User: A glutamate on a loop stands out in an otherwise helical site on this hydrogenase maturation protease. I have a 76-residue minibinder for that site.

Target sequence: MNPLRVPARTVVIGIGNVHRRDDGAGPRVVTRLAAGRGVPAGVALHVSDGEPGRLVALWKDAESAIVVDAARARPGQPGTVHRLEAADIGLLPAPEAGTHGLGLGEAVRLARTLGSLPPRLLVYAVETADTGFGTGLTGRVEAAVETLARLIRRQLPGHGGAAAGAPEPGGCGGPAGR

Starting binder: SERKQRLVEKYAKGIKNEKAKPEVEALRFLARLFFRFVDNGEDPDDYTDLLYEAFSKLRKITGSPNIEKTYRVIFQ

Predicted starting complex, target first:
Amino acid sequence: MNPLRVPARTVVIGIGNVHRRDDGAGPRVVTRLAAGRGVPAGVALHVSDGEPGRLVALWKDAESAIVVDAARARPGQPGTVHRLEAADIGLLPAPEAGTHGLGLGEAVRLARTLGSLPPRLLVYAVETADTGFGTGLTGRVEAAVETLARLIRRQLPGHGGAAAGAPEPGGCGGPAGR
Amino acid sequence: SERKQRLVEKYAKGIKNEKAKPEVEALRFLARLFFRFVDNGEDPDDYTDLLYEAFSKLRKITGSPNIEKTYRVIFQ
Repeated sequence: MNPLRVPARTVVIGIGNVHRRDDGAGPRVVTRLAAGRGVPAGVALHVSDGEPGRLVALWKDAESAIVVDAARARPGQPGTVHRLEAADIGLLPAPEAGTHGLGLGEAVRLARTLGSLPPRLLVYAVETADTGFGTGLTGRVEAAVETLARLIRRQLPGHGGAAAGAPEPGGCGGPAGR
Repeated sequence: SERKQRLVEKYAKGIKNEKAKPEVEALRFLARLFFRFVDNGEDPDDYTDLLYEAFSKLRKITGSPNIEKTYRVIFQ
């Protein structure tokens, strides 16, 4: 039996606004992770508007945090995904690191000062094409979100063992197991 | 909370310890967010623990009386 109650050791946070086209990329990744068989025990999924204090509150007690945010680059290629760690965020221009101004960058600086960074903080920044009013992602960003959701799912603890709550006999080959 | 926000800025500027500068900046930032949420009728509880952490770190770095003045402005 999988431990029925394991505190969330990993949080996945999608930052963005689903009503601003590609700015919904982060939330869409979270939606994709929640779909189907869901996520392993010990993983919590969140959507955030990028408010720095709330971001820190979401990740400060986790062992690992994965954040997905939208980014604007000049020049840029929509759908490009940048993989950043906490140290890298301090090196990027704030307007280019996130769609909500200084939100994620400020959250990292605040958490670093307070000792509230999780031991592992990983950021995926998805370059956007269209952040105008409206729902739905542009084609390249949609494809990137699908790929990124699959990538993140493989990184989650317990990947491949997500059939929690349905114990199987033995688990080896033959009639006594799997 | 505009008046309280100005008092926090005043007292925080009075903390004249270079080692405390990052924590003072964090405190000012957290207080601004705290009061914005209070002013908007939103729940500021996420910031309460972060504010306690900031005060704890400041108290370890310096004995400035402005730390407790700031604390009272925020929580009283």

How do the two fit together?

Model: All structures and binding effects here are computed, with nothing measured. That glutamate, target E51, forms a salt bridge with binder R36. Also on binder helix 2, F37 lies against target E51 and R54, F29 against P52, E106 and L110, L30 against L110, and E23 against T113. Binder E42, D43 and D46 gather around target R54. Along binder helix 3, Y47 and L50 cover target G53, and K57 reaches target L114. This design is the reference until a mutant improves on it.

User: What does Y47Q do in binder helix 3?

Model: It is predicted to be strongly deleterious. Y47 rests on target G53 and hydrogen bonds to its backbone, whereas the glutamine mutant cannot be placed reliably on the target. Glycine has no side chain, so it probably leaves a flat patch that a ring covers better than a flexible amide does. The reference stays.

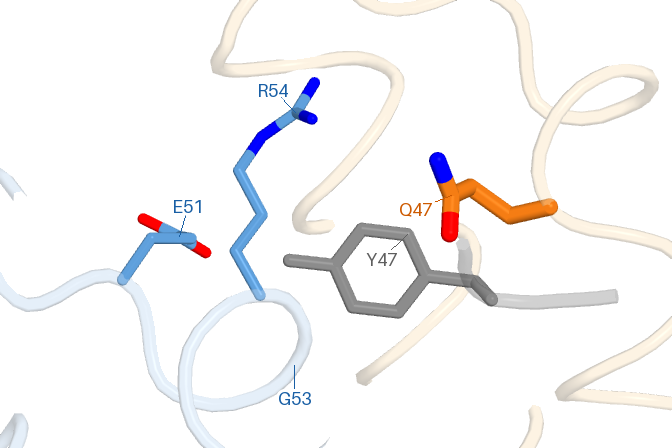
Y47Q, overlaid on the earlier pose, near target E51, G53 and R54, with the old side chain gray, the new one orange and target residues blue. Dashes in these pictures mark polar contacts in a single prediction; the text follows the consensus of the predictions, so the two can differ.

User: And E53T, further along that helix?

Model: This mutation is predicted to be beneficial. Binder E53 only grazes target L114, while threonine settles against it. A short, uncharged side chain with a methyl group plausibly suits a leucine neighbour better than a carboxylate does. Elsewhere, binder F29 trades target E106 for L102, and binder Y47 loses its hydrogen bond to the G53 backbone. The mutant becomes the reference.

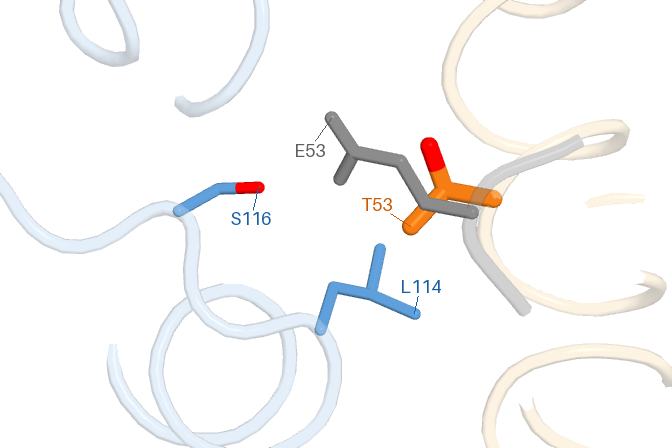
E53T beside target L114 and S116.

User: How does Y47H fare?

Model: The prediction is strongly deleterious, so tyrosine stays. In the current reference, Y47 lies over target G53 and R54 and hydrogen bonds to the R54 backbone. With histidine, no trustworthy bound arrangement emerges. A flat ring alone seems insufficient, perhaps because this one is smaller, more polar and lacks the reach of tyrosine's hydroxyl.

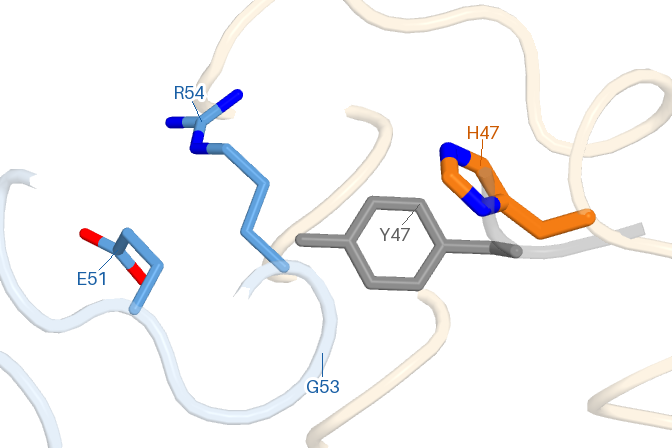
Y47H with target E51, G53 and R54.

User: What about L33R in helix 2?

Model: L33R is predicted to be beneficial and is carried forward. Leucine hardly reaches target E51 and G53, but arginine lies along E51 and forms a salt bridge with it. Giving that acid a long, positive partner is the likely gain. Nearby, binder Y47 now touches E51, while target R54 gains packing from binder D46 and a backbone hydrogen bond from binder D43.

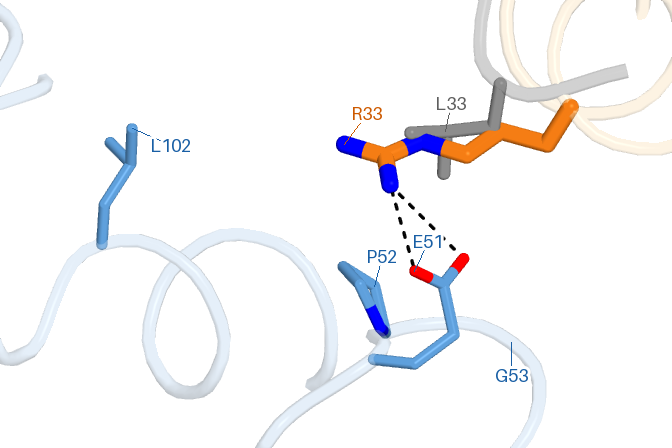
L33R with target E51, P52, G53 and L102.

User: Suppose A54L in helix 3 and S64D in a loop come together?

Model: The pair is predicted to be beneficial, and both enter the reference. Binder A54 just brushes target L114, whereas the longer leucine makes a proper hydrophobic contact. Binder position 64 has no persistent contact as either serine or aspartate. The leucine offers the more obvious explanation, but neither mutation is tried alone, so the credit cannot be divided.

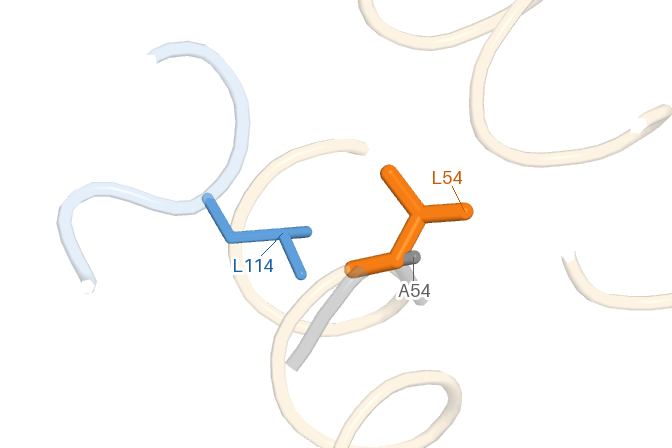
A54L next to target L114.

User: What happens with P44V, in the loop before helix 3?

Model: A beneficial effect is predicted, making this the new reference. Neither proline nor valine keeps a contact with the target, so direct contacts do not explain it. Binder F29 does regain target E106, and binder E42 forms a salt bridge with target R54. Removing proline's backbone constraint might let the loop settle differently, though that is an inference.

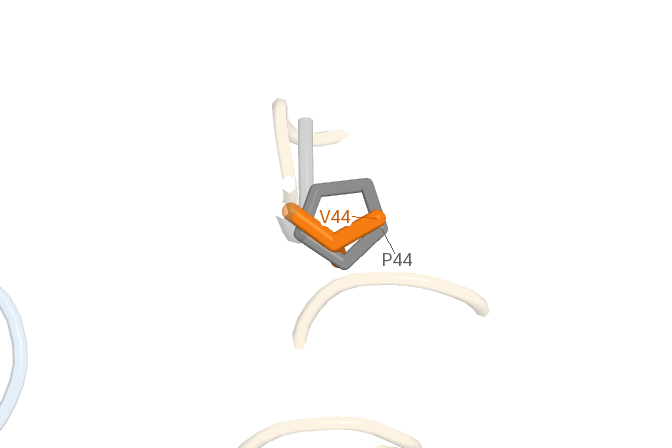
P44V in the binder loop, with no target residue near enough to draw.

User: And E25D in helix 2?

Model: It is predicted to be neutral. The side chain shortens and keeps its charge, and neither version engages the target steadily, so there seems little to gain or lose. The reference keeps E25.

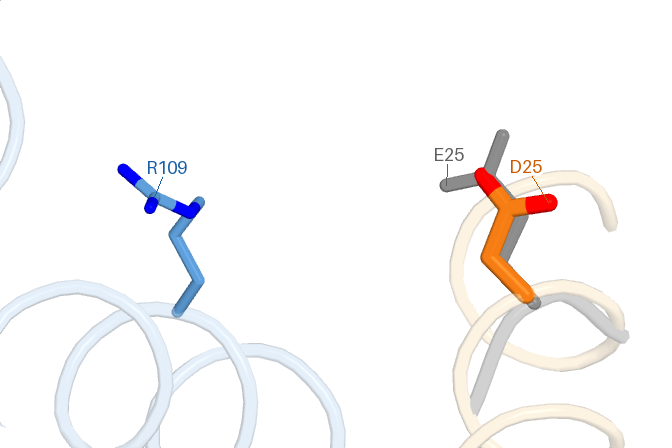
E25D with target R109.

User: What does Y47W give?

Model: Tryptophan is predicted to be strongly deleterious and is not kept. By now Y47 sits against target E51 and G53, hydrogen bonding to E51 and to the G53 backbone. Tryptophan still touches both residues but makes neither bond. Taken with glutamine and histidine, this suggests that the spot suits tyrosine's particular combination of ring size and hydroxyl placement.

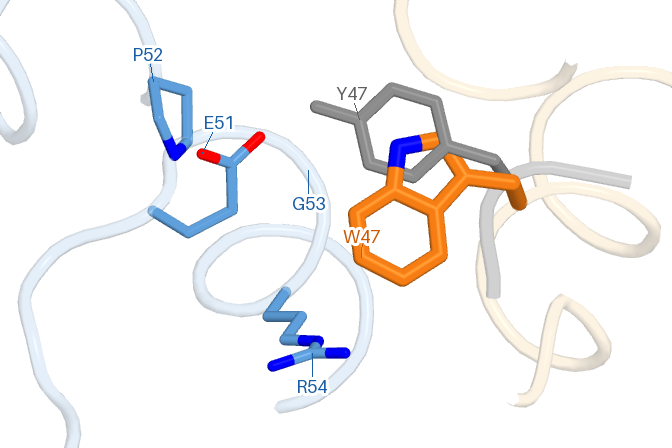
Y47W among target E51, P52, G53 and R54.

User: How about its neighbour, with D46G?

Model: That one is predicted to be neutral, leaving the reference unchanged. Binder D46 leans on target A57, which glycine scarcely reaches. Binder Y47 also loses its bond to the target G53 backbone, while binder D49 picks up a contact with target K60. These shifts may offset one another, or the aspartate may simply contribute little.

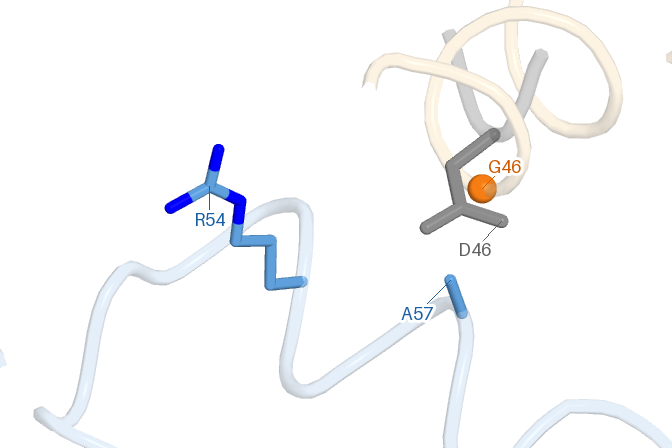
D46G near target R54 and A57.

User: What is the effect of P22T in helix 2?

Model: The predicted effect is neutral, and P22 remains. Proline and threonine both merely skim target T113. This binder position lies at the rim of the interface, where the swap apparently matters little.

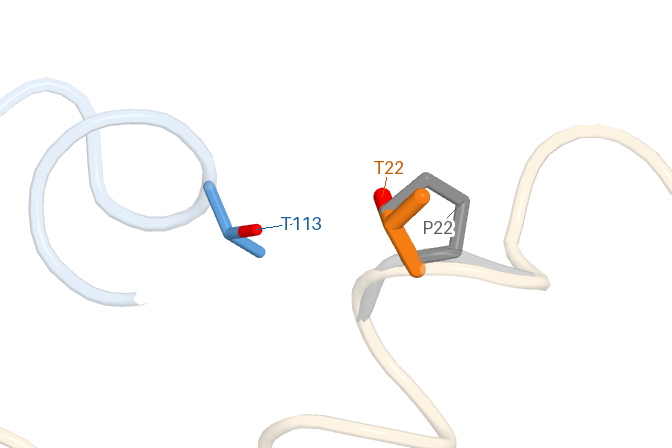
P22T beside target T113.

User: What if F29K and Y47N are combined?

Model: Together they are predicted to be strongly deleterious, and neither is adopted. In the reference, binder F29 nestles against target P52, E106 and L110, while Y47 covers and hydrogen bonds to target E51 and G53. The double mutant has no dependable placement, so its contacts cannot be read. Replacing both rings with polar side chains probably removes much of the packing. Since other Y47 mutations are very damaging alone, this does not show what F29K itself costs.

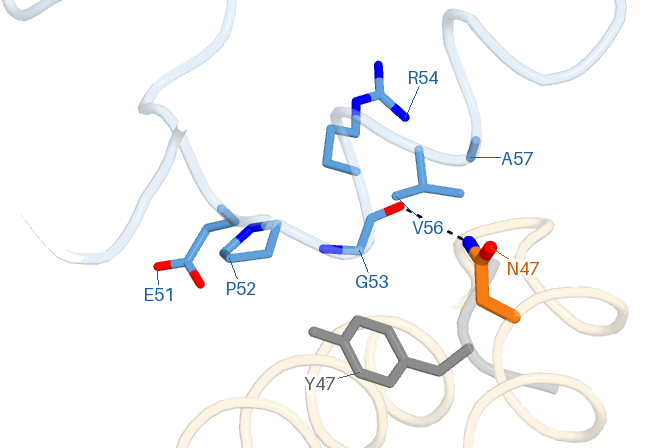
Y47N with target E51, P52, G53, R54, V56 and A57.

User: And T53V in helix 3?

Model: Valine is predicted to be neutral there. It meets target L114 as threonine does, and binder L50 gains a contact with target K60. Threonine and valine have nearly the same branched shape, so shape and lack of charge probably matter more here than the hydroxyl. The reference retains T53.

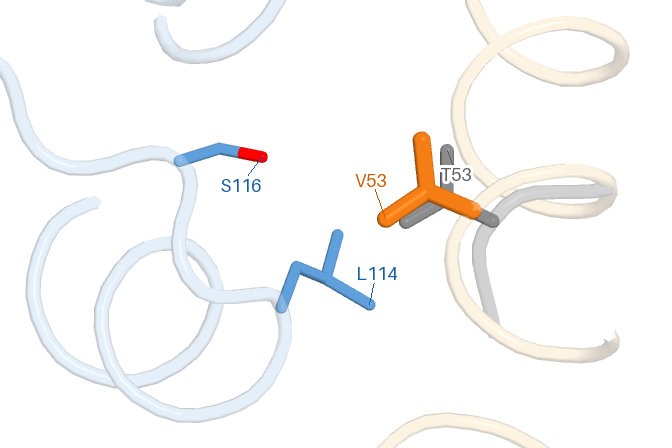
T53V beside target L114 and S116.

User: What does D43E do in the loop?

Model: It comes out neutral in the prediction, so D43 stays. Both residues hydrogen bond to target R54 through the binder's backbone, which would explain why lengthening the side chain makes little difference.

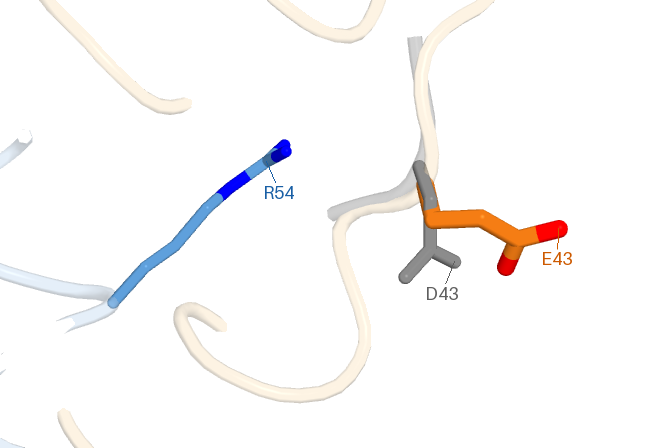
D43E next to target R54.

User: How does R33K compare?

Model: R33K is predicted to be neutral. In the reference, arginine forms salt bridges with target E51 and E106. Lysine keeps only the E51 bridge, and binder F29 also loses touch with E106. A positive charge within reach of E51 therefore looks like the useful feature, with the E106 contacts apparently dispensable. Arginine is retained.

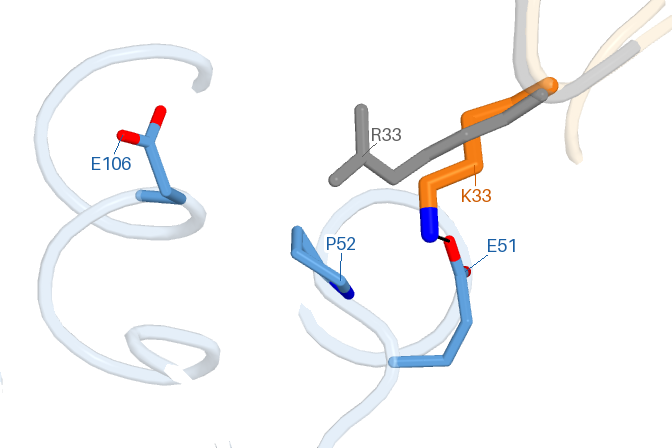
R33K with target E51, P52 and E106.

User: And L54W in helix 3?

Model: This mutant is predicted to be strongly deleterious, so leucine stays. Tryptophan still contacts target L114, as leucine does, while binder Y47 gains target R54 and binder F29 loses target E106. Those changes do not explain so large a drop, especially as the neutral R33K loses the same F29 contact. The bulky ring may fit poorly where alanine falls short and leucine is accommodated.

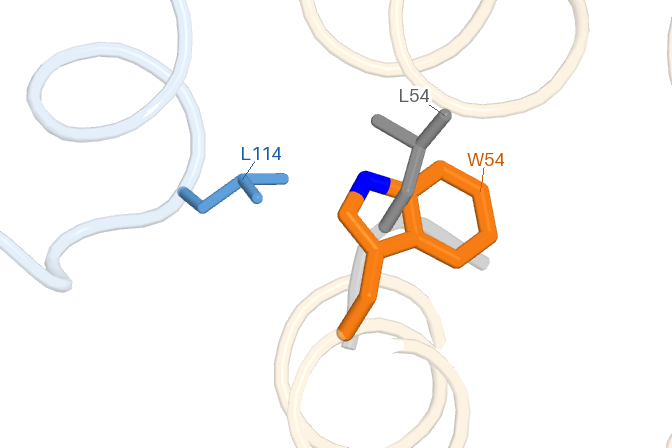
L54W next to target L114.

User: Where does that leave the design?

Model: The best design overall carries L33R, P44V, E53T, A54L and S64D. Together they are predicted to be strongly beneficial relative to the start, and the interface is modelled with confidence.

Final binder: SERKQRLVEKYAKGIKNEKAKPEVEALRFLARRFFRFVDNGEDVDDYTDLLYTLFSKLRKITGDPNIEKTYRVIFQ

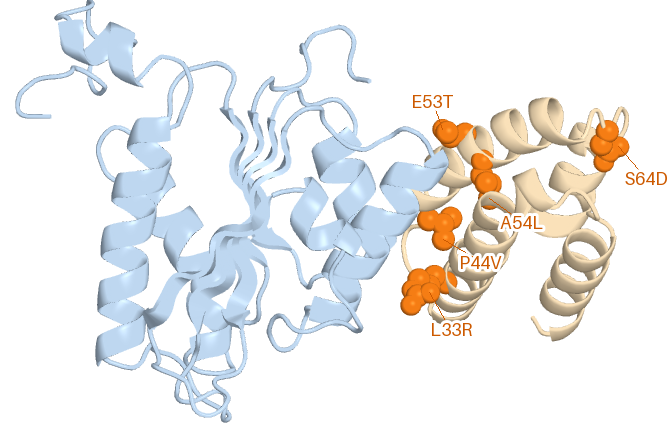
The whole final complex, with the target pale blue, the binder pale orange and side chains that differ from the start as orange spheres.

User: What does this target want from a binder?

Model: The predictions favor tyrosine at binder position 47 most clearly, with its ring over target G53 and hydrogen bonds to that backbone and to E51. They also favor arginine or lysine at binder position 33 to pair with E51. Facing target L114, they prefer threonine or valine at binder position 53 and leucine at 54, although leucine's gain is seen only alongside S64D. Valine is preferred to proline at binder position 44, apparently for indirect reasons.

The modelled interface also uses binder F29 and L30 against target L110, and binder F37, E42 and the backbone of D43 around target R54, though their individual contributions are not isolated. Binder positions 22, 25, 43 and 46 tolerate the mutations tried. The predictions argue against glutamate at binder position 53, against tryptophan at 54, and against trading Y47 for either a smaller polar side chain or a larger ring.